The target is a SpoIIAA-like protein from Pontibacter.

Target sequence: MQLYFQNSFVKLSYDKDQKLGKAEWRGHLQGAELREAYLLCHDMINRFSLTRWLADDRLMGVISPADLKWSLEVHVPQMAKSSLKRLARIPSKFEHNREAVDTMINRGYTFDQPLELKDFENEHDAMQWLLETPKSIAPQHQLIHLR

Starting minibinder sequence: MLSLEEVKKIVEKEVKEYKIKKKVKVKPIVEKADDDDPNSFIITVFSSSDTPASLFLHINKALDEDEDNEISFITYKE

Computed backbone of the complex, before any changes:
């Protein structure tokens, strides 16, 4: 993973070989803090033609109604129409963040470009799914061991 | 491909314009990220604002719109 951008509330990194982007969020982002960071996510995805996205929202605070409205109108269409094929979310521990992001996800499903999206409790499981390694299949190991 | 001095000049120009437009304090430091990779740079910014993503977007456009340059942008609020 190469660092793209880091400040006090977001760390953006990417892996060009895996076409993977990662966003690690923390704190209560408002107005330009959130909106510019979301626009920068889209810039990174587009610049490196990323197909896989890990959103680590665990420490991300509440998104205001005004910022949610902007996100539904700008951020969600950008992500839905991007090169992304899979988005893994590690949901925020804050209920009101999870509700806001759920609203964004539901809006995303109204586009005819199905971005496959799943929630995970930890990064390990999210990464296994993003890299197209089936979580329930260490079957090559199991098959090798049985043979 | 841009030299470290050319990157510094471009960054200084973009920071100067950003400071005037946003009325914020911004201090850039530009370094090579890897001595063996002439295309990789780290730009560290100390700013009175924690929202310099538009600065990074302007810097990236000014440096090169292809993907030959790898820029890491780190900002700290002062």
């Amino acid at each position: 993973m190469q660092l793209y951008f880091q400040n006090s509330f977001v760390k953006l990194s990417y892996d060009k070989d895996q076409k993977l982007g990662k966003a690690e969020w923390r704190g209560h982002l408002q107005g330009a803090e959130l909106r510019e960071a979301y626009l920068l996510c889209h810039d990174m995805i587009n610049r490196f033609s990323l197909t896989r996205w890990l959103a680590d929202d665990r420490l991300m605070g509440v998104i205001s109604p005004a910022d949610l409205k902007w996100s539904l109108e700008v951020h969600v269409p950008q992500m839905a129409k991007s090169s992304l094929k899979r988005l893994a979310r590690i949901p925020s521990k804050f209920e009101h963040n999870r509700e806001a992001v759920d609203t964004m996800i539901n809006r995303g499903y109204t586009f005819d470009q199905p971005l496959e999206l799943k929630d995970f409790e930890n990064e390990h499981d999210a990464m296994q799914w993003l890299l197209e390694t089936p979580k329930s299949i260490a079957p090559q190991h199991q098959l090798i061991h049985l043979r | 491909m841009l030299s470290l001095e050319e990157v510094k000049k471009i960054v200084e120009k973009e920071v100067k314009e950003y400071k005037i437009k946003k009325k914020v304090k911004v201090k850039p430091i530009v370094e090579k990220a890897d001595d063996d990779d002439p295309n990789s740079f780290i730009i560290t910014v100390f700013s009175s604002s924690d929202t310099p993503a538009s600065l990074f977007l302007h810097i990236n456009k000014a440096l090169d719109e292809d993907e030959d340059n790898e820029i890491s942008f780190i900002t700290y609020k002062e």

All structures and outcomes here are computed predictions of the interface, and none has been checked by experiment.

K19A, in helix 1 of the binder, ranks worse than the starting design, which remains the running best. Neither lysine nor alanine makes a lasting contact with the target. Elsewhere, binder T75 loses its packing against target F5, but the contacts do not explain why.

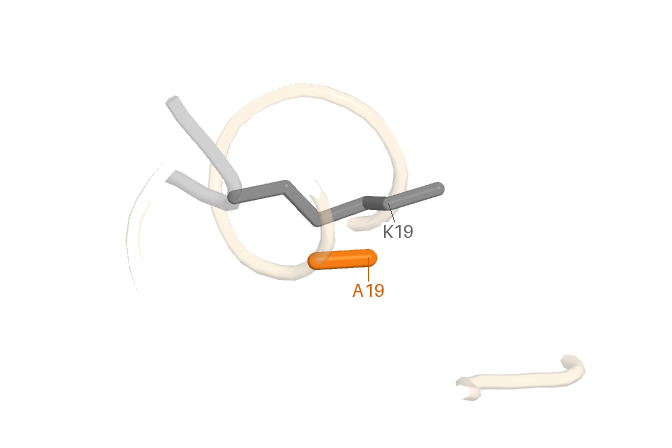
Close-up of K19A with the old side chain gray and the new one orange; target residues, blue in close-ups, are too distant to appear. Here and below, any dashes link polar atoms that lie close in one sampled model; only those that persist from model to model count as bonds in the text.

T51Y/N60V, which alters the binder's helix 2 and the loop before it, is predicted to bind more weakly and is dropped. Y51 keeps threonine's contact with target E33 but trades A32 for F9. In the helix, V60 still rests against target R47 but cannot make asparagine's hydrogen bond to Y4. Either substitution could be responsible.

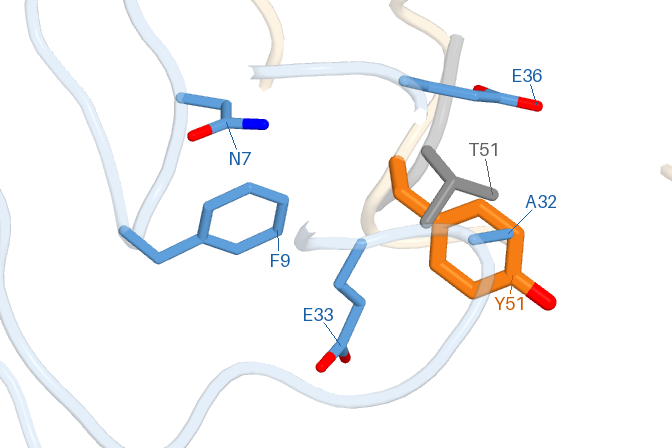
T51Y is shown with target N7, F9, A32, E33 and E36.

N60L alone ranks better and becomes the running best. Leucine also gives up the hydrogen bond to target Y4, so that bond appears dispensable, and it only grazes Y4, L40, D43 and R47. Binder D50, T51 and T75 gain hydrogen bonds to target S8, N7 and Q6, respectively, although T51 and T75 lose some packing. The benefit may come from a shift in how the binder sits.

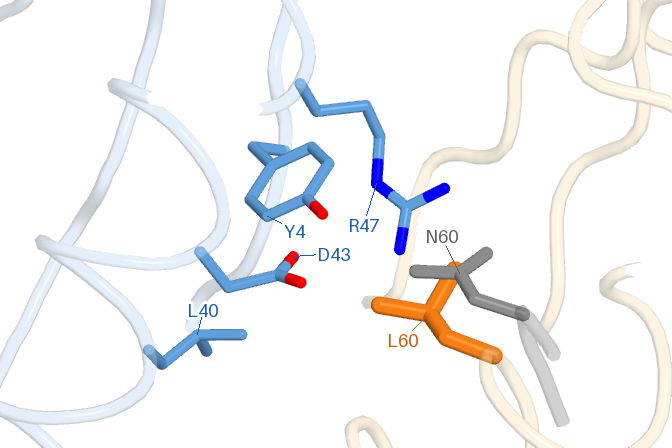
N60L is shown among target Y4, L40, D43 and R47.

F56H, in helix 2, ranks far worse and is discarded. Phenylalanine lies against a hydrophobic patch formed by target Y4, F5 and L40, which probably suits the smaller, more polar histidine poorly. The candidate cannot be placed reliably on the target, so its new contacts are unknown.

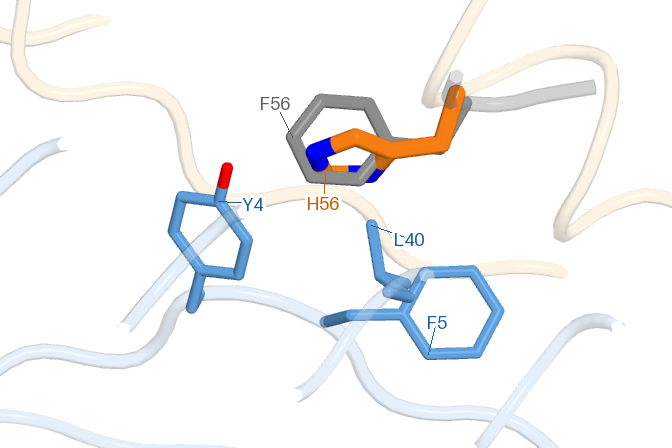
F56H appears beside target Y4, F5 and L40.

A53L/F73I, in helix 2 and strand 3, is predicted to be very harmful and is not kept. A53 fits against target F5, E36 and L40, whereas leucine loses L40 and reaches F9 and A37, and the contacts of binder D50 and T51 rearrange. I73 preserves the backbone hydrogen bonds to target Y4 and Q6 and the contact with F5. Crowding at position 53 is plausible, but the two effects are not separated.

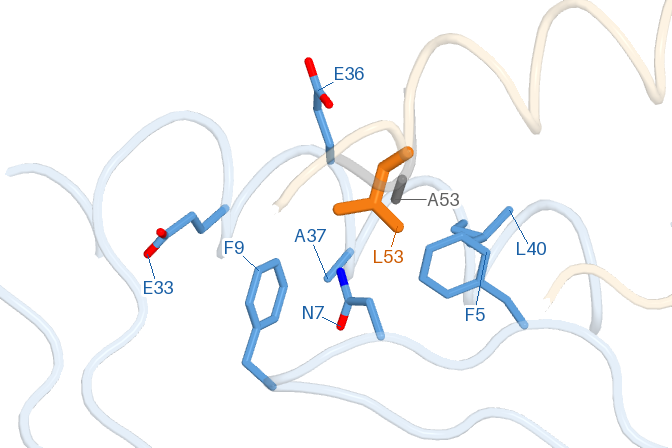
A53L is drawn with target F5, N7, F9, E33, E36, A37 and L40.

With T75Y, in strand 3, the candidate ranks worse, and threonine stays. Tyrosine retains the backbone pairing with target Q6 and the contact with N7, but loses threonine's side-chain hydrogen bond to the Q6 backbone. Binder D50 and T51 also lose contacts with the target's N7–F9 loop, suggesting that the large ring disturbs the fit there.

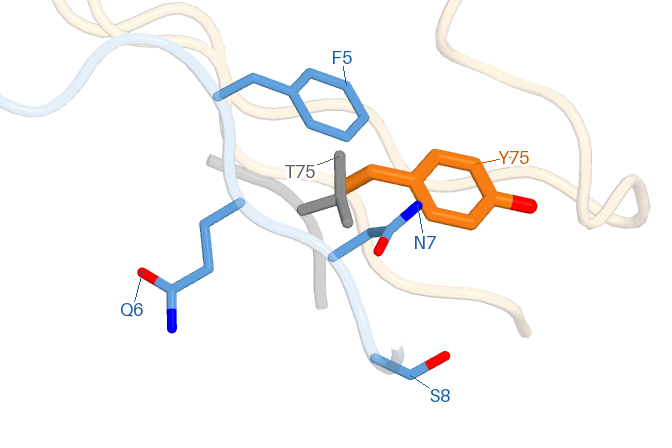
T75Y is shown alongside target F5, Q6, N7 and S8.

P52L, in the loop before helix 2, is predicted to bind more tightly and is carried forward. Proline only brushes target F5 and E36, and leucine only F5. Nearby, a backbone hydrogen bond to target N7 passes from binder T51 to D50. Binder T51 and T75 gain packing against target A32 and F5, respectively, while binder S54 loses packing against E36. Removing proline's backbone constraint may let the loop settle more favorably.

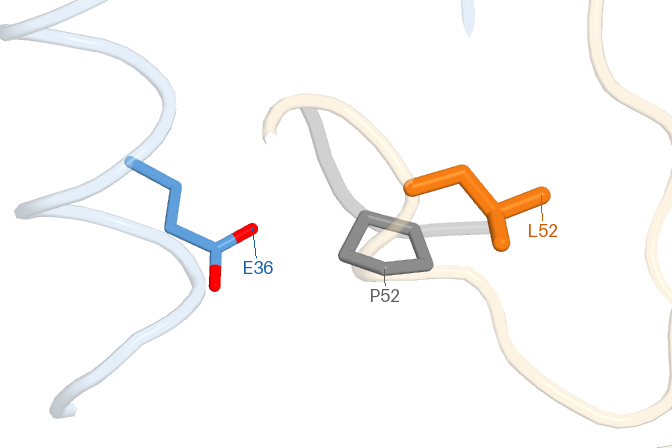
P52L is drawn with target E36.

S54Y/S72W, in helix 2 and strand 3, ranks far worse and is rejected. In the running best, S54 hydrogen-bonds to target E36 through both backbone and side chain, and S72 hydrogen-bonds to target Q2 and the L3 backbone. With large aromatic residues in their place, no reliable binding arrangement emerges. Excess bulk at either site could be the cause.

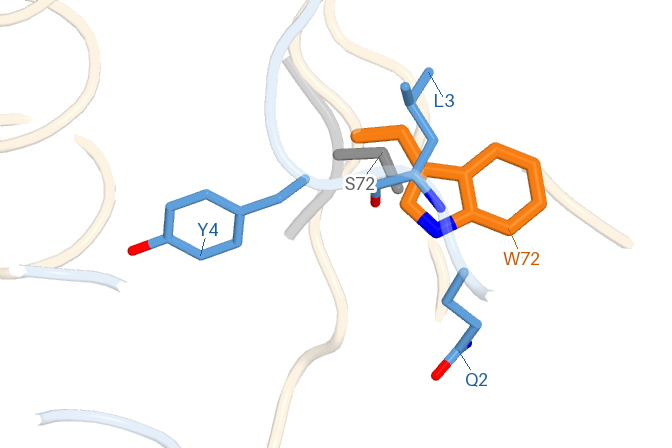
S72W appears with target Q2, L3 and Y4.

K19A/S54L ranks better, and both substitutions enter the running best. Position 19 still makes no lasting target contact. L54 replaces serine's hydrogen bonds to target E36 with packing against the same residue, perhaps along the nonpolar part of the glutamate. Because K19A alone ranks worse in the starting design, S54L is the likelier source of the gain, though it is not tested alone.

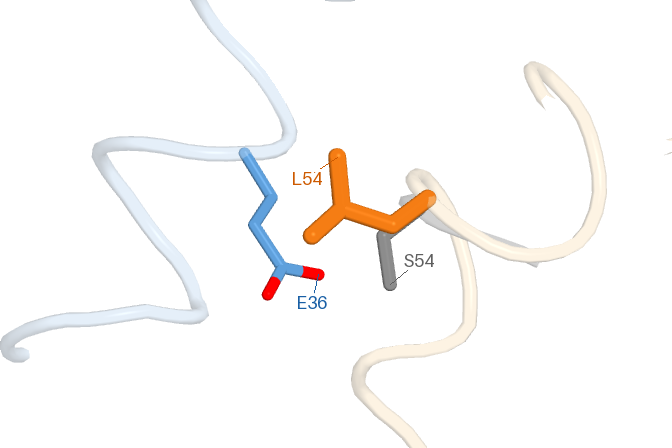
S54L is shown next to target E36.

F56H, now made in the updated running best, is predicted to bind far more weakly and is again discarded. This time histidine is modelled against target Y4, F5 and L40, like phenylalanine, and even adds a hydrogen bond to the Y4 backbone. That bond apparently cannot offset placing a polar ring in a hydrophobic patch.

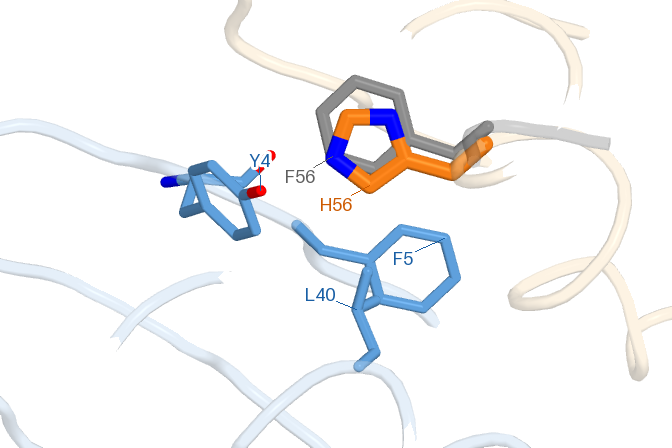
F56H is drawn with target Y4, F5 and L40.

T51N/T75V is predicted to be helpful, and the pair is kept. In the binder's loop, N51 still touches target E33 but no longer A32. In strand 3, V75 retains threonine's packing against target F5 and N7 and its backbone pairing with Q6. Valine is similar in shape but nonpolar, which may suit F5, although neither substitution can be credited separately.

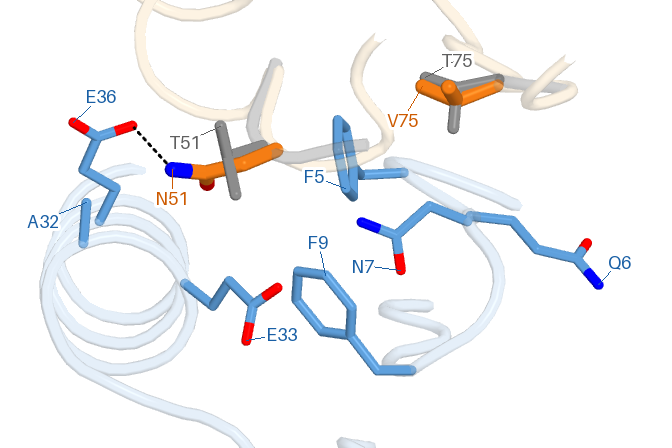
T75V and T51N are shown with target F5, Q6, N7, F9, A32, E33 and E36.

The D50F/S72W candidate ranks far worse and is set aside. Phenylalanine removes the loop aspartate that hydrogen-bonds to target S8 and nestles against N7 and F9, while tryptophan removes the serine that bonds to target Q2 and L3. The modelled complex is too uncertain to show new contacts. Both candidates containing S72W fare very poorly, which casts suspicion on tryptophan without clearing D50F.

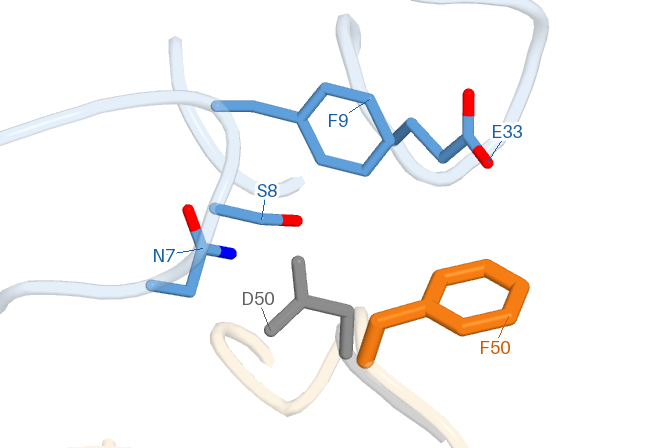
D50F appears with target N7, S8, F9 and E33.

S40L, in strand 2, is predicted to be harmless but brings no gain, so the running best is unchanged. Serine has no lasting target contact, whereas leucine reaches target Q2. Touching this polar residue near the end of the target chain seems to add little.

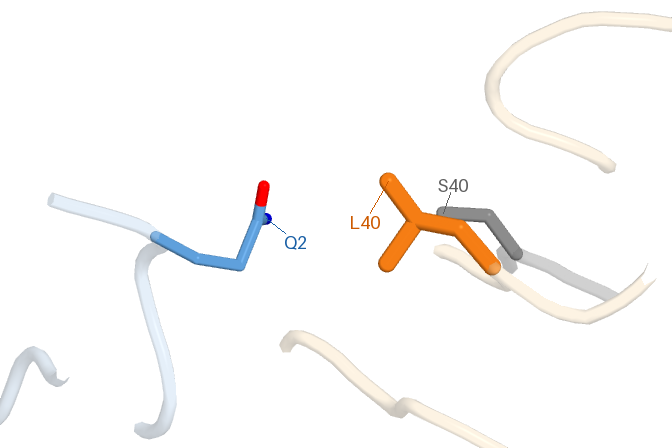
S40L is shown beside target Q2.

F73M ranks about the same and is not adopted. Methionine keeps the backbone hydrogen bonds to target Y4 and Q6 and the packing against F5. Neighboring binder S72 loses its hydrogen bond to the target L3 backbone and gains contact with Y4. A flexible hydrophobic side chain thus appears able to stand in for the aromatic ring.

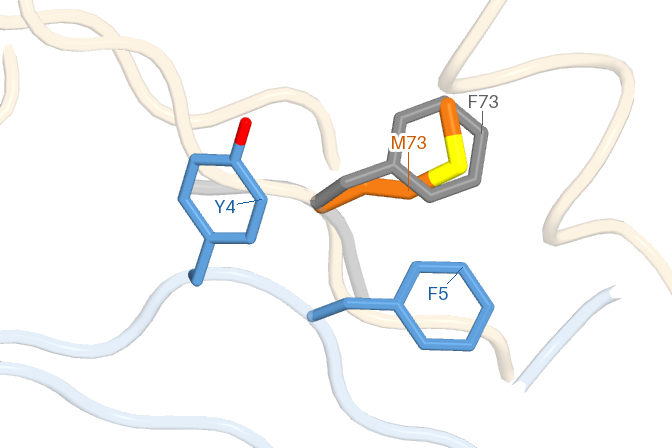
F73M is drawn with target Y4 and F5.

A53G leaves the ranking essentially unchanged, and alanine is retained. Glycine gives up the packing against target F5, E36 and L40, but the backbones of binder G53 and L54 now hydrogen-bond to E36. These bonds at the start of helix 2 may compensate for the missing methyl group.

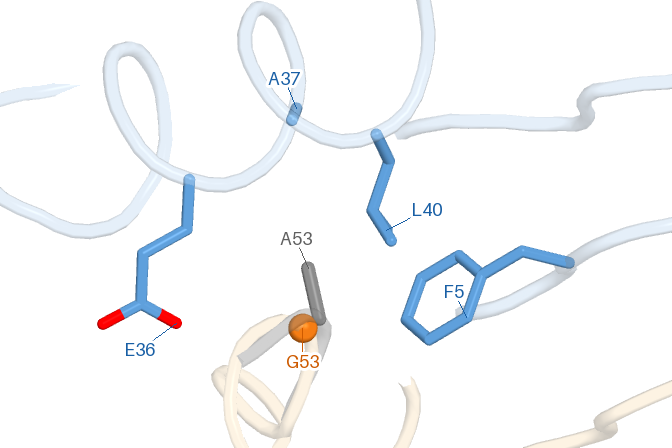
A53G appears among target F5, E36, A37 and L40.

S72G/F73M is predicted to bind about as tightly as the running best and is not carried forward. G72 loses the hydrogen bonds to target Q2 and L3 and only skims L3 and Y4, while M73 preserves phenylalanine's contacts. Since F73M alone is also neutral, serine's bonds appear dispensable. Any harm from S72W is therefore more likely to come from its size.

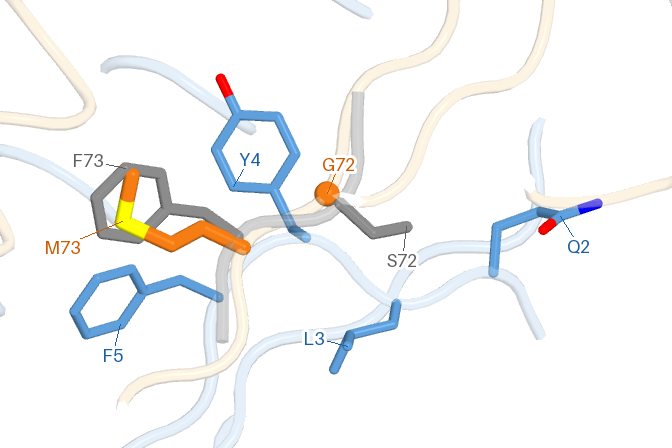
F73M and S72G are shown with target Q2, L3, Y4 and F5.

I20K, in helix 1, ranks about level with the running best and is not kept. Neither isoleucine nor lysine makes a lasting contact with the target, consistent with a position outside the interface.

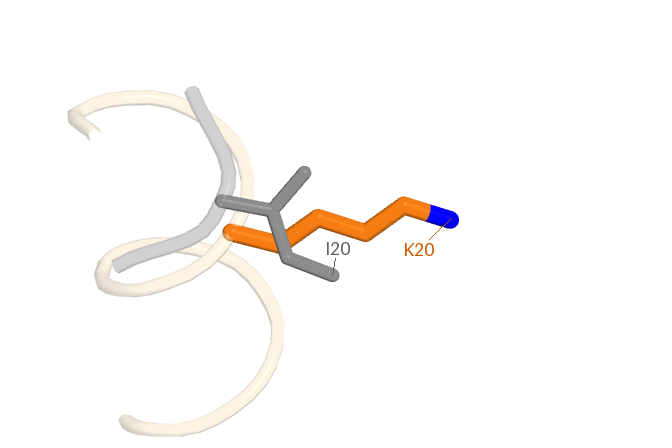
I20K is shown with no target residue near enough to be drawn.

The best design overall carries K19A/T51N/P52L/S54L/N60L/T75V. It ranks far better than the starting design, and its interface is predicted with confidence.

Final sequence: MLSLEEVKKIVEKEVKEYAIKKKVKVKPIVEKADDDDPNSFIITVFSSSDNLALLFLHILKALDEDEDNEISFIVYKE

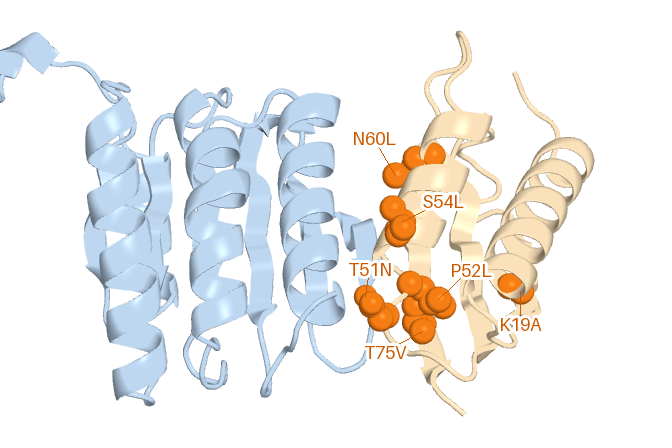
The whole final complex is shown with the target pale blue, the binder pale orange and the side chains that differ from the start as orange spheres.

The predictions favor a binder that engages this target through a strand, a helix and a loop. In strand 3, binder positions 73 and 75 pair with the backbone of target Y4 and Q6 and cover F5. Phenylalanine or methionine suits 73, and a compact residue such as valine suits 75. Binder I74 rests against target L3, and binder E70 forms a salt bridge with target K16, though neither is varied.

In helix 2, the clearest preference is for phenylalanine at 56, against target Y4, F5 and L40. Around it, the favored design has a small residue at 53 and leucines at 54, 60 and the untested 57, facing the target helix from E36 to R47. In the preceding loop, binder D50 hydrogen-bonds to target N7 and S8, and leucine is preferred to proline at 52.

The predictions argue against histidine at 56 and tyrosine at 75. They also suggest avoiding bulkier residues at 50, 51, 53 and especially 72, as well as tyrosine at 54, although that evidence comes only from paired substitutions.